# Mutating a minibinder against a Deinococcus DUF3349 protein

The target was a DUF3349 domain-containing protein from Deinococcus.

Target sequence: MTDPSTDALPDELKNGAQWLRHVFPDGIPEQQYHALLAVLDPEFSDRQLARLIAHVTGRDYAYVLNDLYRIQATLPADLDLEPVRQHLNNQGFPDALDADGSHAKSSLQHPHHGRDR

Starting binder: SFEKIRELLKEKIKEVFEKYGIPQKVLDAVNSYADEKVKGPEYFNDLYDFTADALKEELKNDIELFLQVKDALLPVFLEVKQIAAQ

This is the structural model for those sequences.
């Protein structure tokens, strides 16, 4: 049995959680957290991403959701996404997150309010 | 009782909304959702989601105010979650 946090995670996010743990076996480095949110943002609804990252990192859902909104509003000009993007791409991103297309939307940028809830 | 905890959360949300001048219609929607859907502490994240959506729509032209209100709500929800976990 996975830990209790995984049991509370929606089924469509369990594959993503397992994949992220595989990509970051020692945990998501603190210095890559904000870049990771930015890179993953197009692939998930806000709620899905906040749930996923909260689950994987142990951070509180509301904290992650607030971090996400801040990144969406004010992406720092000096935040370098490429190291995280390349690492994820080497692990099959974004297709590896989408087991048969069941996660949120594909690589298209989604409006925060236009996504299925 | 859980109803007392929910009413505490609603009152704290009201205080934040009044501090930042959020229109009563937004608070009314949040309170209605809380009364109808938030039946236990497991629904507090859903309420946070609903509140965030309502604020984002109301404040779509003022992203800084949206972020400030969200920042102010965060400790409110965390405190009430801790109380409910007792």
């Amino acid at each position: 049995m996975t830990d209790p946090s995984t049991d509370a995670l929606p089924d469509e996010l369990k594959n993503g959680a397992q994949w992220l743990r595989h990509v970051f076996p020692d945990g998501i480095p603190e210095q890559q957290y904000h870049a990771l949110l930015a890179v993953l943002d197009p692939e998930f609804s806000d709620r899905q991403l906040a749930r996923l990252i909260a689950h994987v990192t142990g951070r509180d859902y509301a904290y992650v959701l607030n971090d996400l909104y801040r990144i969406q509003a004010t992406l720092p000009a000096d935040l370098d996404l490429e190291p995280v993007r390349q690492h994820l791409n080497n692990q099959g991103f974004p297709d590896a997150l989408d087991a048969d297309g069941s996660h949120a939307k594909s690589s298209l940028q989604h409006p925060h309010h236009g996504r299925d809830r | 009782s859980f109803e007392k905890i929910r009413e505490l959360l609603k009152e704290k949300i009201k205080e934040v909304f009044e501090k930042y001048g959020i229109p009563q219609k937004v608070l009314d929607a949040v309170n209605s959702y809380a009364d109808e859907k938030v039946k236990g502490p497991e629904y507090f994240n859903d309420l946070y989601d609903f509140t965030a959506d309502a604020l984002k729509e109301e404040l779509k032209n003022d992203i800084e105010l949206f972020l400030q209100v969200k920042d102010a709500l965060l400790p409110v929800f965390l405190e009430v979650k801790q109380i409910a976990a007792q």

All structures and binding outcomes here came from a model, and none was measured.

## 1. Leu74 to Tyr

Leu74, in the binder's fourth helix, rested against the target's Ala62 and Tyr63. Changing it to Tyr greatly weakened predicted binding. No reliable bound arrangement emerged, perhaps because the ring needed more room than this spot offered.

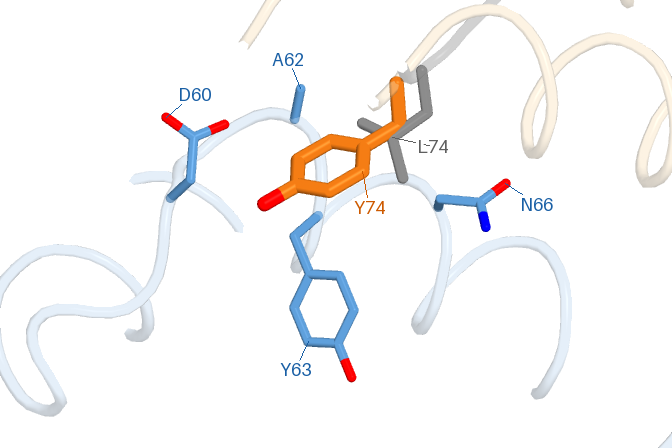
Leu74 to Tyr near target Asp60, Ala62, Tyr63 and Asn66, with the old side chain gray, the new one orange and target residues blue. Each close-up shows one of several predicted models, with close polar atoms joined by dashes; the discussion ignores those that don't recur across predictions.

## 2. Arg6 to Lys

Arg6, in the binder's first helix, had no lasting contact with the target. With Lys there, the binder was predicted to hold on about as tightly as the parent. Lys also stayed off the interface and kept the positive charge. Binder Ala52 lost contact with target Tyr69, at no apparent cost.

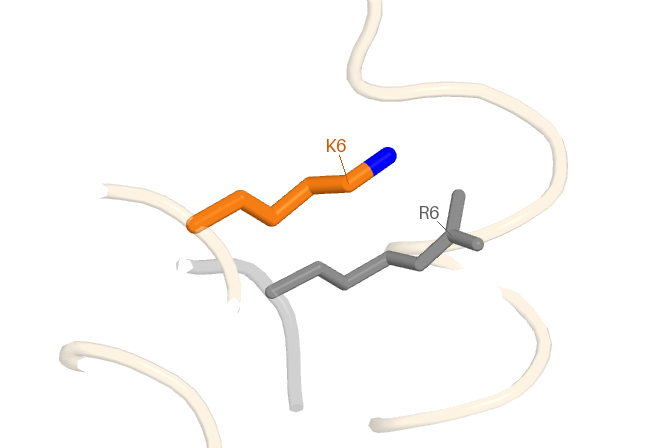
Arg6 to Lys, with no target residue close enough to draw.

## 3. Ile63 to Thr

Binder Ile63, in helix 4, leaned on target Ala73. All told, the Thr mutant was predicted to bind more strongly, and it became the parent. Thr only grazed Ala73, and binder Ala52 lost contact with target Tyr69, so the contacts did not explain the gain.

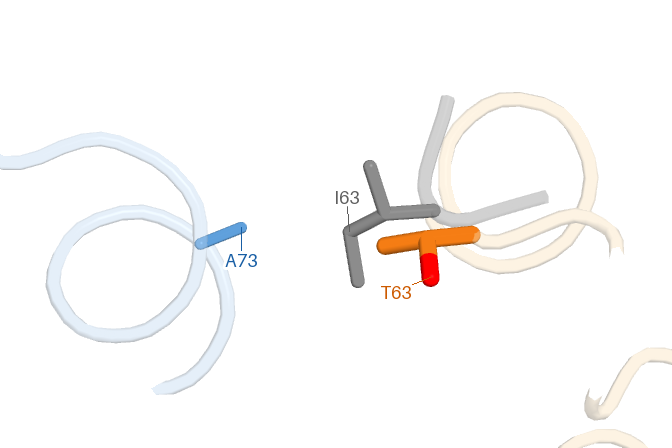
Ile63 to Thr beside target Ala73.

## 4. Leu78 to His

Leu78, farther along helix 4, lay against Asp60 in a target loop. Putting His here sharply weakened modelled binding and left the placement of the binder uncertain. A rigid, polar ring may have been a poor substitute for leucine's nonpolar surface.

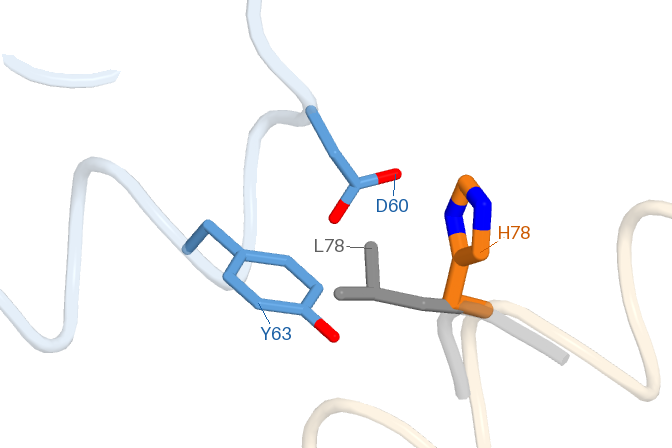
Leu78 to His near target Asp60 and Tyr63.

## 5. Tyr48 to Arg

Tyr48, in binder helix 3, covered the target's Ala62 and Leu65 and hydrogen-bonded to its Asn66. After the change to Arg, the predicted hold was far looser than the parent's, with no dependable docking. Tyrosine offers a flat nonpolar face and a polar tip, a combination that a flexible, charged chain probably could not reproduce here.

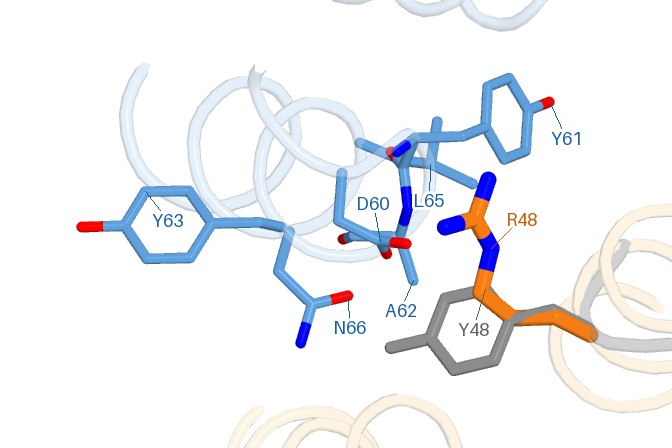
Tyr48 to Arg, laid onto the parent's pose, with target Asp60, Tyr61, Ala62, Tyr63, Leu65 and Asn66.

## 6. Asp71 to Glu

Binder Asp71, in helix 4, formed a salt bridge with target Arg70. The Glu mutant was predicted to bind more weakly. The bridge survived, but binder Lys81 no longer nestled against target Asp60. The extra methylene may have nudged the helix out of its preferred position.

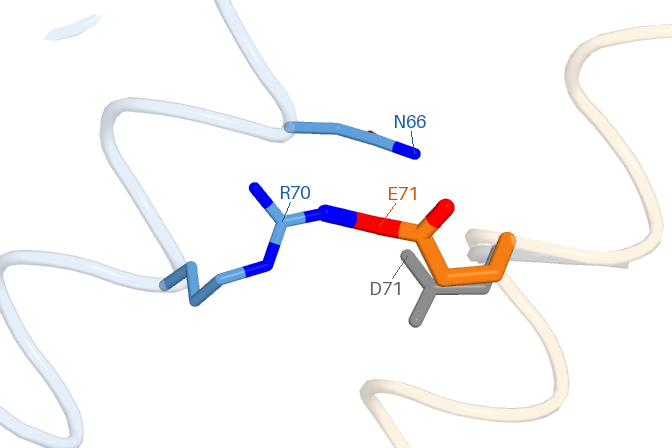
Asp71 to Glu near target Asn66 and Arg70.

## 7. Asp49 to Glu

Asp49, in binder helix 3, lay against the target's Arg47 and Tyr61, making a salt bridge and a backbone hydrogen bond with the former and a hydrogen bond with the latter. Lengthening it to Glu greatly weakened predicted binding, and the model could not place the binder with confidence. Since the charge was unchanged, this network likely depended on the carboxylate's exact reach.

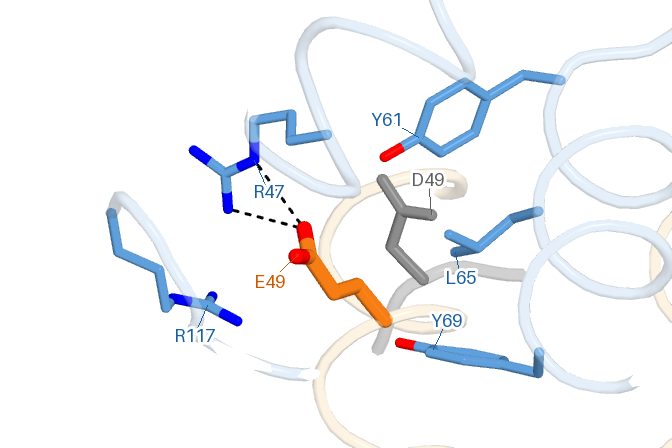
Asp49 to Glu among target Arg47, Tyr61, Leu65, Tyr69 and Arg117.

## 8. Leu78 to Glu

The parent's Leu78 touched target Asp60. After mutation to Glu, the binder was expected to hold on more loosely. Glu instead met target Tyr63 and hydrogen-bonded to it, and binder Asp71 gained a hydrogen bond to target Asn66, while binder Lys81 lost its packing against Asp60. Placing one acid near another may have outweighed the new bonds.

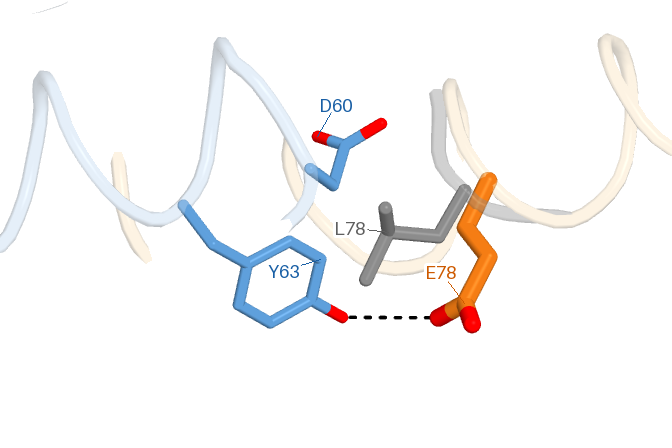
Leu78 to Glu near target Asp60 and Tyr63.

## 9. Leu67 to Ile

Binder Leu67, in helix 4, sat against target Tyr69. Overall, the Ile mutant bound more weakly in the model. It still touched Tyr69, so the contacts gave no clear cause. Ile branches closer to the backbone, which may have suited the helix or the ring less well.

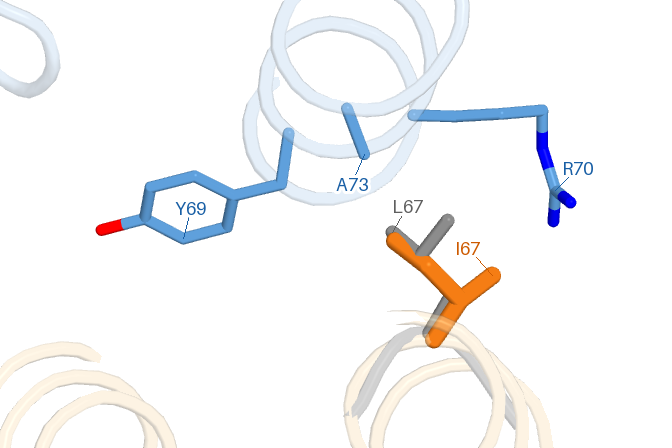
Leu67 to Ile, with the parent laid onto the new pose, near target Tyr69, Arg70 and Ala73.

## 10. Leu78 to Gln

Gln was next to replace binder Leu78, the neighbor of target Asp60. It severely weakened predicted binding and yielded no trustworthy complex. Gln is neutral, so charge repulsion could not account for every loss here, and the missing hydrophobic side chain was a likelier common cause.

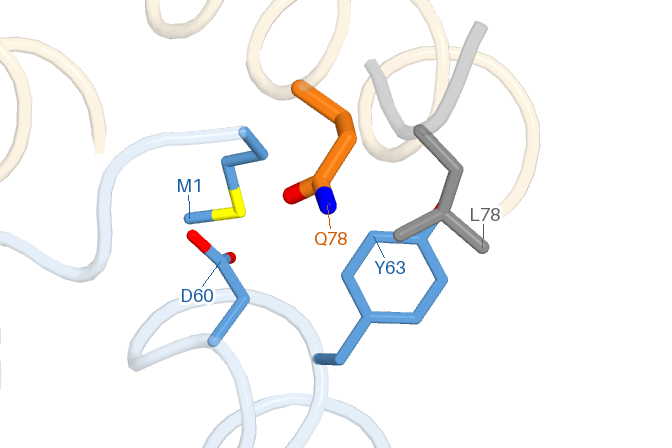
Leu78 to Gln with target Met1, Asp60 and Tyr63.

## 11. Leu74 to Asn

Binder Leu74 still contacted target Ala62 and Tyr63. With Asn in its place, the modelled hold was much looser than the parent's, and the binding mode was unresolved. Asn is roughly leucine-shaped, but its amide may have lacked hydrogen-bond partners against a methyl group and an aromatic ring.

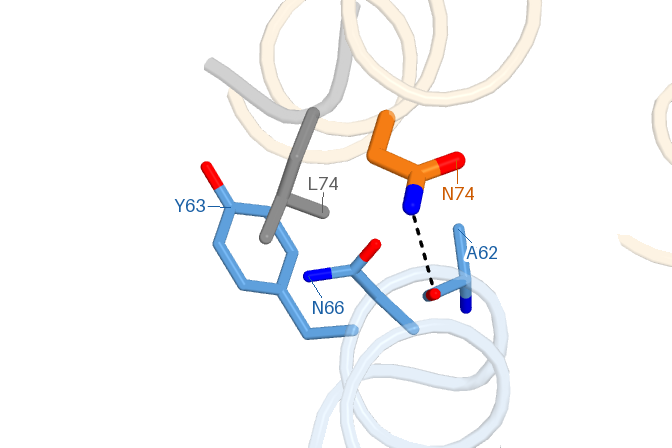
Leu74 to Asn near target Ala62, Tyr63 and Asn66.

## 12. Leu78 to Arg

This mutation put a positive charge at binder Leu78, beside target Asp60. All told, the Arg mutant was predicted to bind more weakly. Arg lay against target Tyr63 and formed no salt bridge with Asp60. As with Glu, binder Asp71 gained a hydrogen bond to target Asn66 and binder Lys81 lost packing against Asp60. Similar results from opposite charges again suggested a preference for a nonpolar residue.

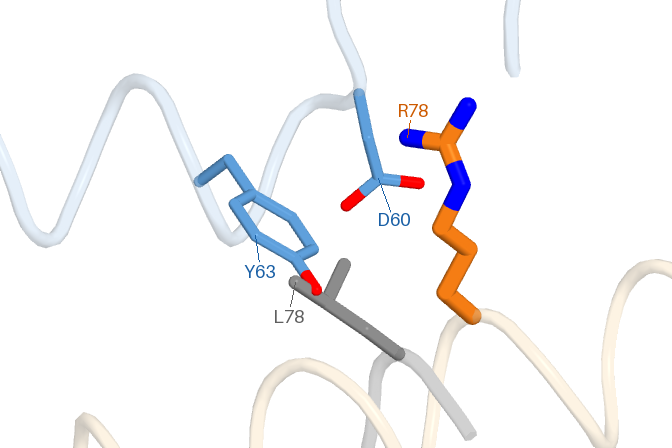
Leu78 to Arg near target Asp60 and Tyr63.

## 13. Gln68 to Lys

Binder Gln68 belonged to helix 4 but did not consistently touch the target. Swapping it for Lys left predicted binding essentially as it was. Lys found no partner either, and presumably faced solvent.

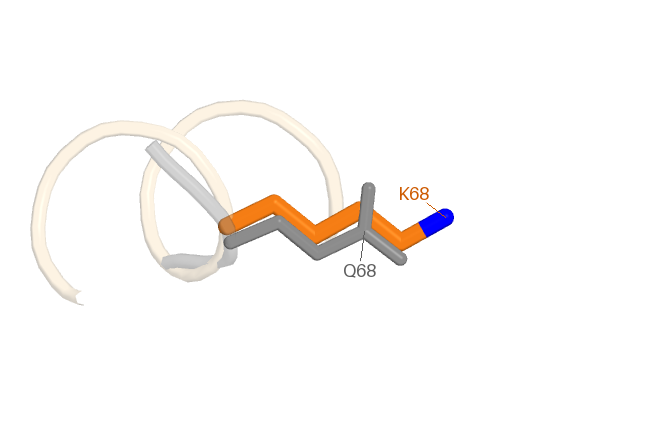
Gln68 to Lys, with no target residue within drawing range.

## 14. Lys81 to Met

Binder Lys81, late in helix 4, rested against target Asp60 and formed a salt bridge with it. After the change to Met, the binder was predicted to hold on far more loosely, with no convincing bound structure. Met has similar length but no charge, which pointed to the salt bridge as an anchor.

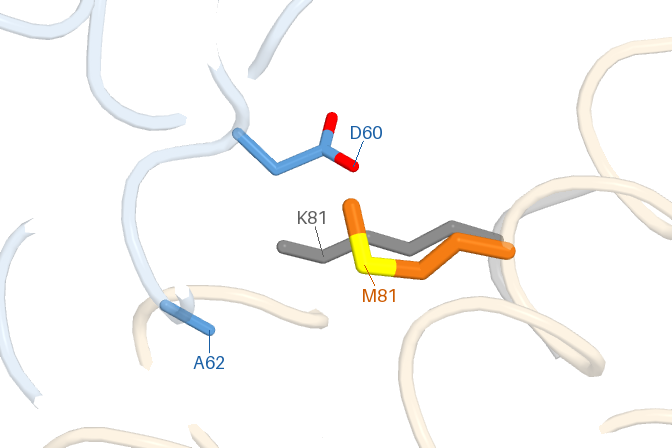
Lys81 to Met near target Asp60 and Ala62.

## 15. Leu74 to Ala

Here binder Leu74, facing target Ala62 and Tyr63, was cut back to a methyl group. The Ala mutant bound much more strongly in the model and became the parent.

Ala kept both contacts. Binder Pro75 and Leu78 now reached target Tyr63, and binder Lys70 added a hydrogen bond to target Asn66, although binder Lys81 lost packing against target Asp60. A small nonpolar residue probably let the helix settle closer, which also fit the losses with bulky Tyr and polar Asn.

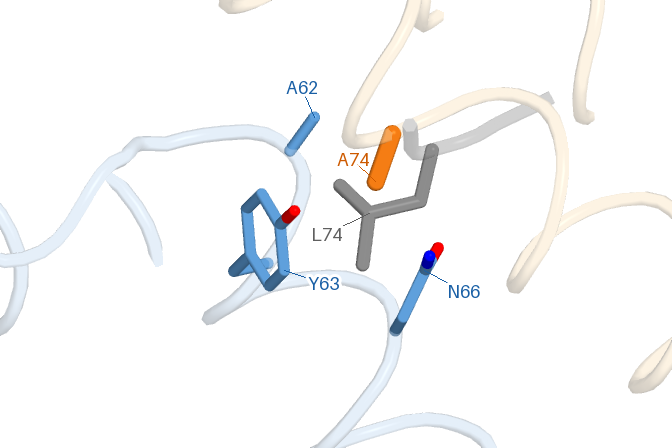
Leu74 to Ala near target Ala62, Tyr63 and Asn66.

## 16. Lys70 to Arg

Binder Lys70, in helix 4, lay along target Asn66 and Tyr69, with two kinds of hydrogen bond to Asn66, one involving backbone. Replacing it with Arg left predicted binding about the same. The pose shifted, but Arg reproduced every contact, as a similarly long, basic side chain might.

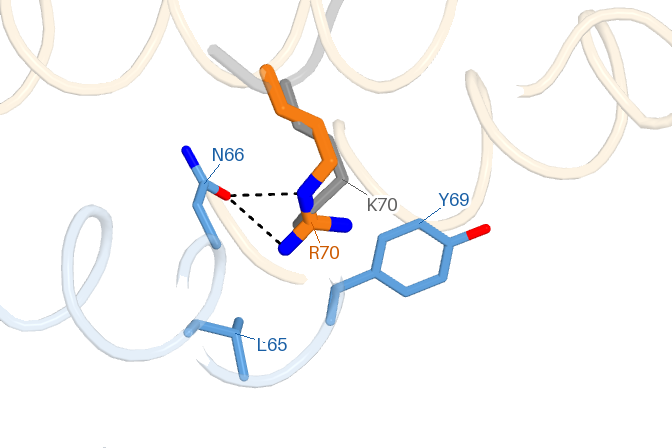
Lys70 to Arg near target Leu65, Asn66 and Tyr69.

## 17. Leu67 to Tyr

In the current parent, binder Leu67 touched both Tyr69 and Arg70 of the target. After mutation to Tyr, the expected hold was looser. Tyr kept only the Arg70 contact, and binder Lys70 lost a hydrogen bond to target Asn66. Together with Ile, this suggested that leucine's particular shape mattered.

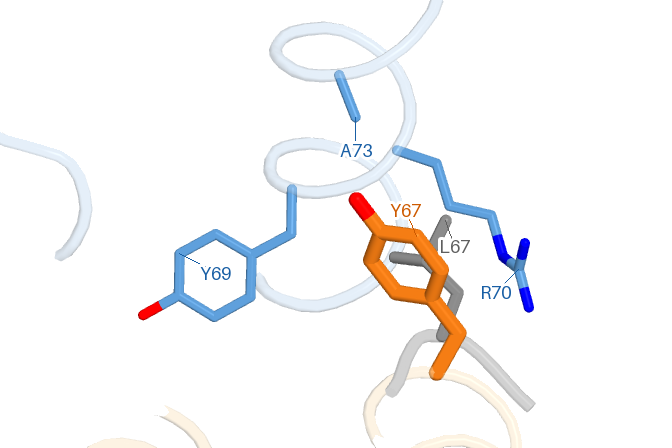
Leu67 to Tyr near target Tyr69, Arg70 and Ala73.

## 18. Lys70 to Met

Met replaced binder Lys70, which contacted target Tyr69 and hydrogen-bonded to target Asn66. On balance, the mutant was predicted to bind more strongly, and it became the parent.

Met kept only the backbone hydrogen bond to Asn66. However, binder Ala52 and Lys56 gained contact with target Tyr69, and binder Glu64 formed a salt bridge with target Arg70. Removing the charge, which Arg had retained, may have helped the neighbors close in around Tyr69.

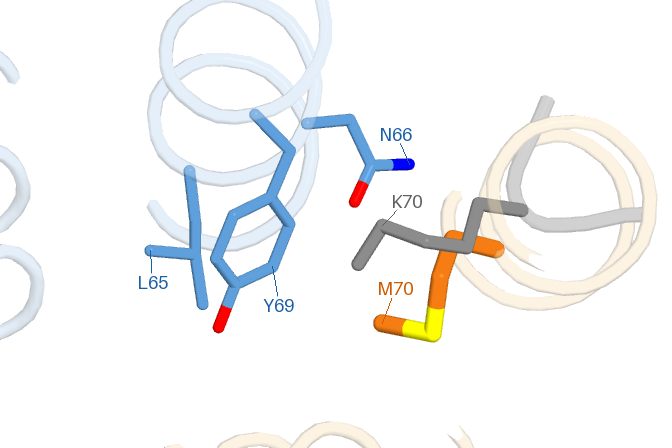
Lys70 to Met near target Leu65, Asn66 and Tyr69.

## 19. Ala52 to Leu

Binder Ala52, in helix 3, touched target Tyr69. Enlarging it to Leu left modelled binding roughly unchanged, so the parent was kept. Leu reached target Leu65 as well as Tyr69, and binder Met70 gained packing against target Asn66 and Tyr69. Meanwhile, binder Leu67 traded target Tyr69 for Ala73, and binder Glu64 lost its bridge to target Arg70. Gains and losses apparently cancelled.

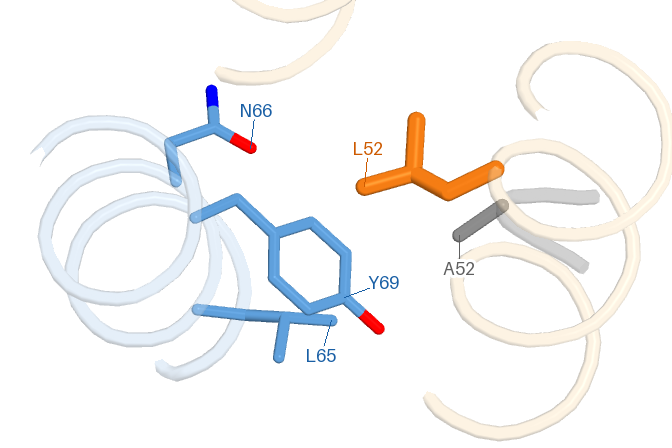
Ala52 to Leu near target Leu65, Asn66 and Tyr69.

## What this target wants from a binder

The best design was mutant 18, carrying Ile63 to Thr, Leu74 to Ala and Lys70 to Met. It had a confidently modelled interface and was predicted to bind far better than the starting binder.

Final binder: SFEKIRELLKEKIKEVFEKYGIPQKVLDAVNSYADEKVKGPEYFNDLYDFTADALKEELKNDTELFLQVMDALAPVFLEVKQIAAQ

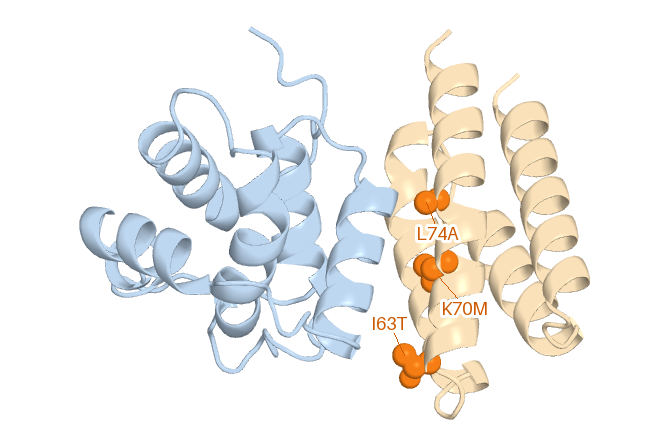
The final complex, with the target pale blue, the binder pale orange and the side chains that differ from the start as orange spheres.

Binder helices 3 and 4 carried the interface. On helix 3, the predictions favored Tyr48 over the target's Ala62, Leu65 and Asn66, and the short acid Asp49 at its Arg47 and Tyr61. Binder position 52 accepted Ala or Leu.

On helix 4, they favored small, nonpolar Ala74 against target Ala62 and Tyr63, Leu78 beside target Asp60 and Tyr63, and Leu67 against target Tyr69 and Arg70. Neutral Met was preferred at binder position 70, and Thr over Ile at 63. Charge was favored in specific pairs: binder Lys81 with target Asp60, and binder Asp71 with target Arg70.

In the binder, the predictions argued against lengthening Asp49 or Asp71, replacing Tyr48 with Arg, neutralizing Lys81, reshaping Leu67, or using bulky or polar residues at 74 and polar or charged ones at 78.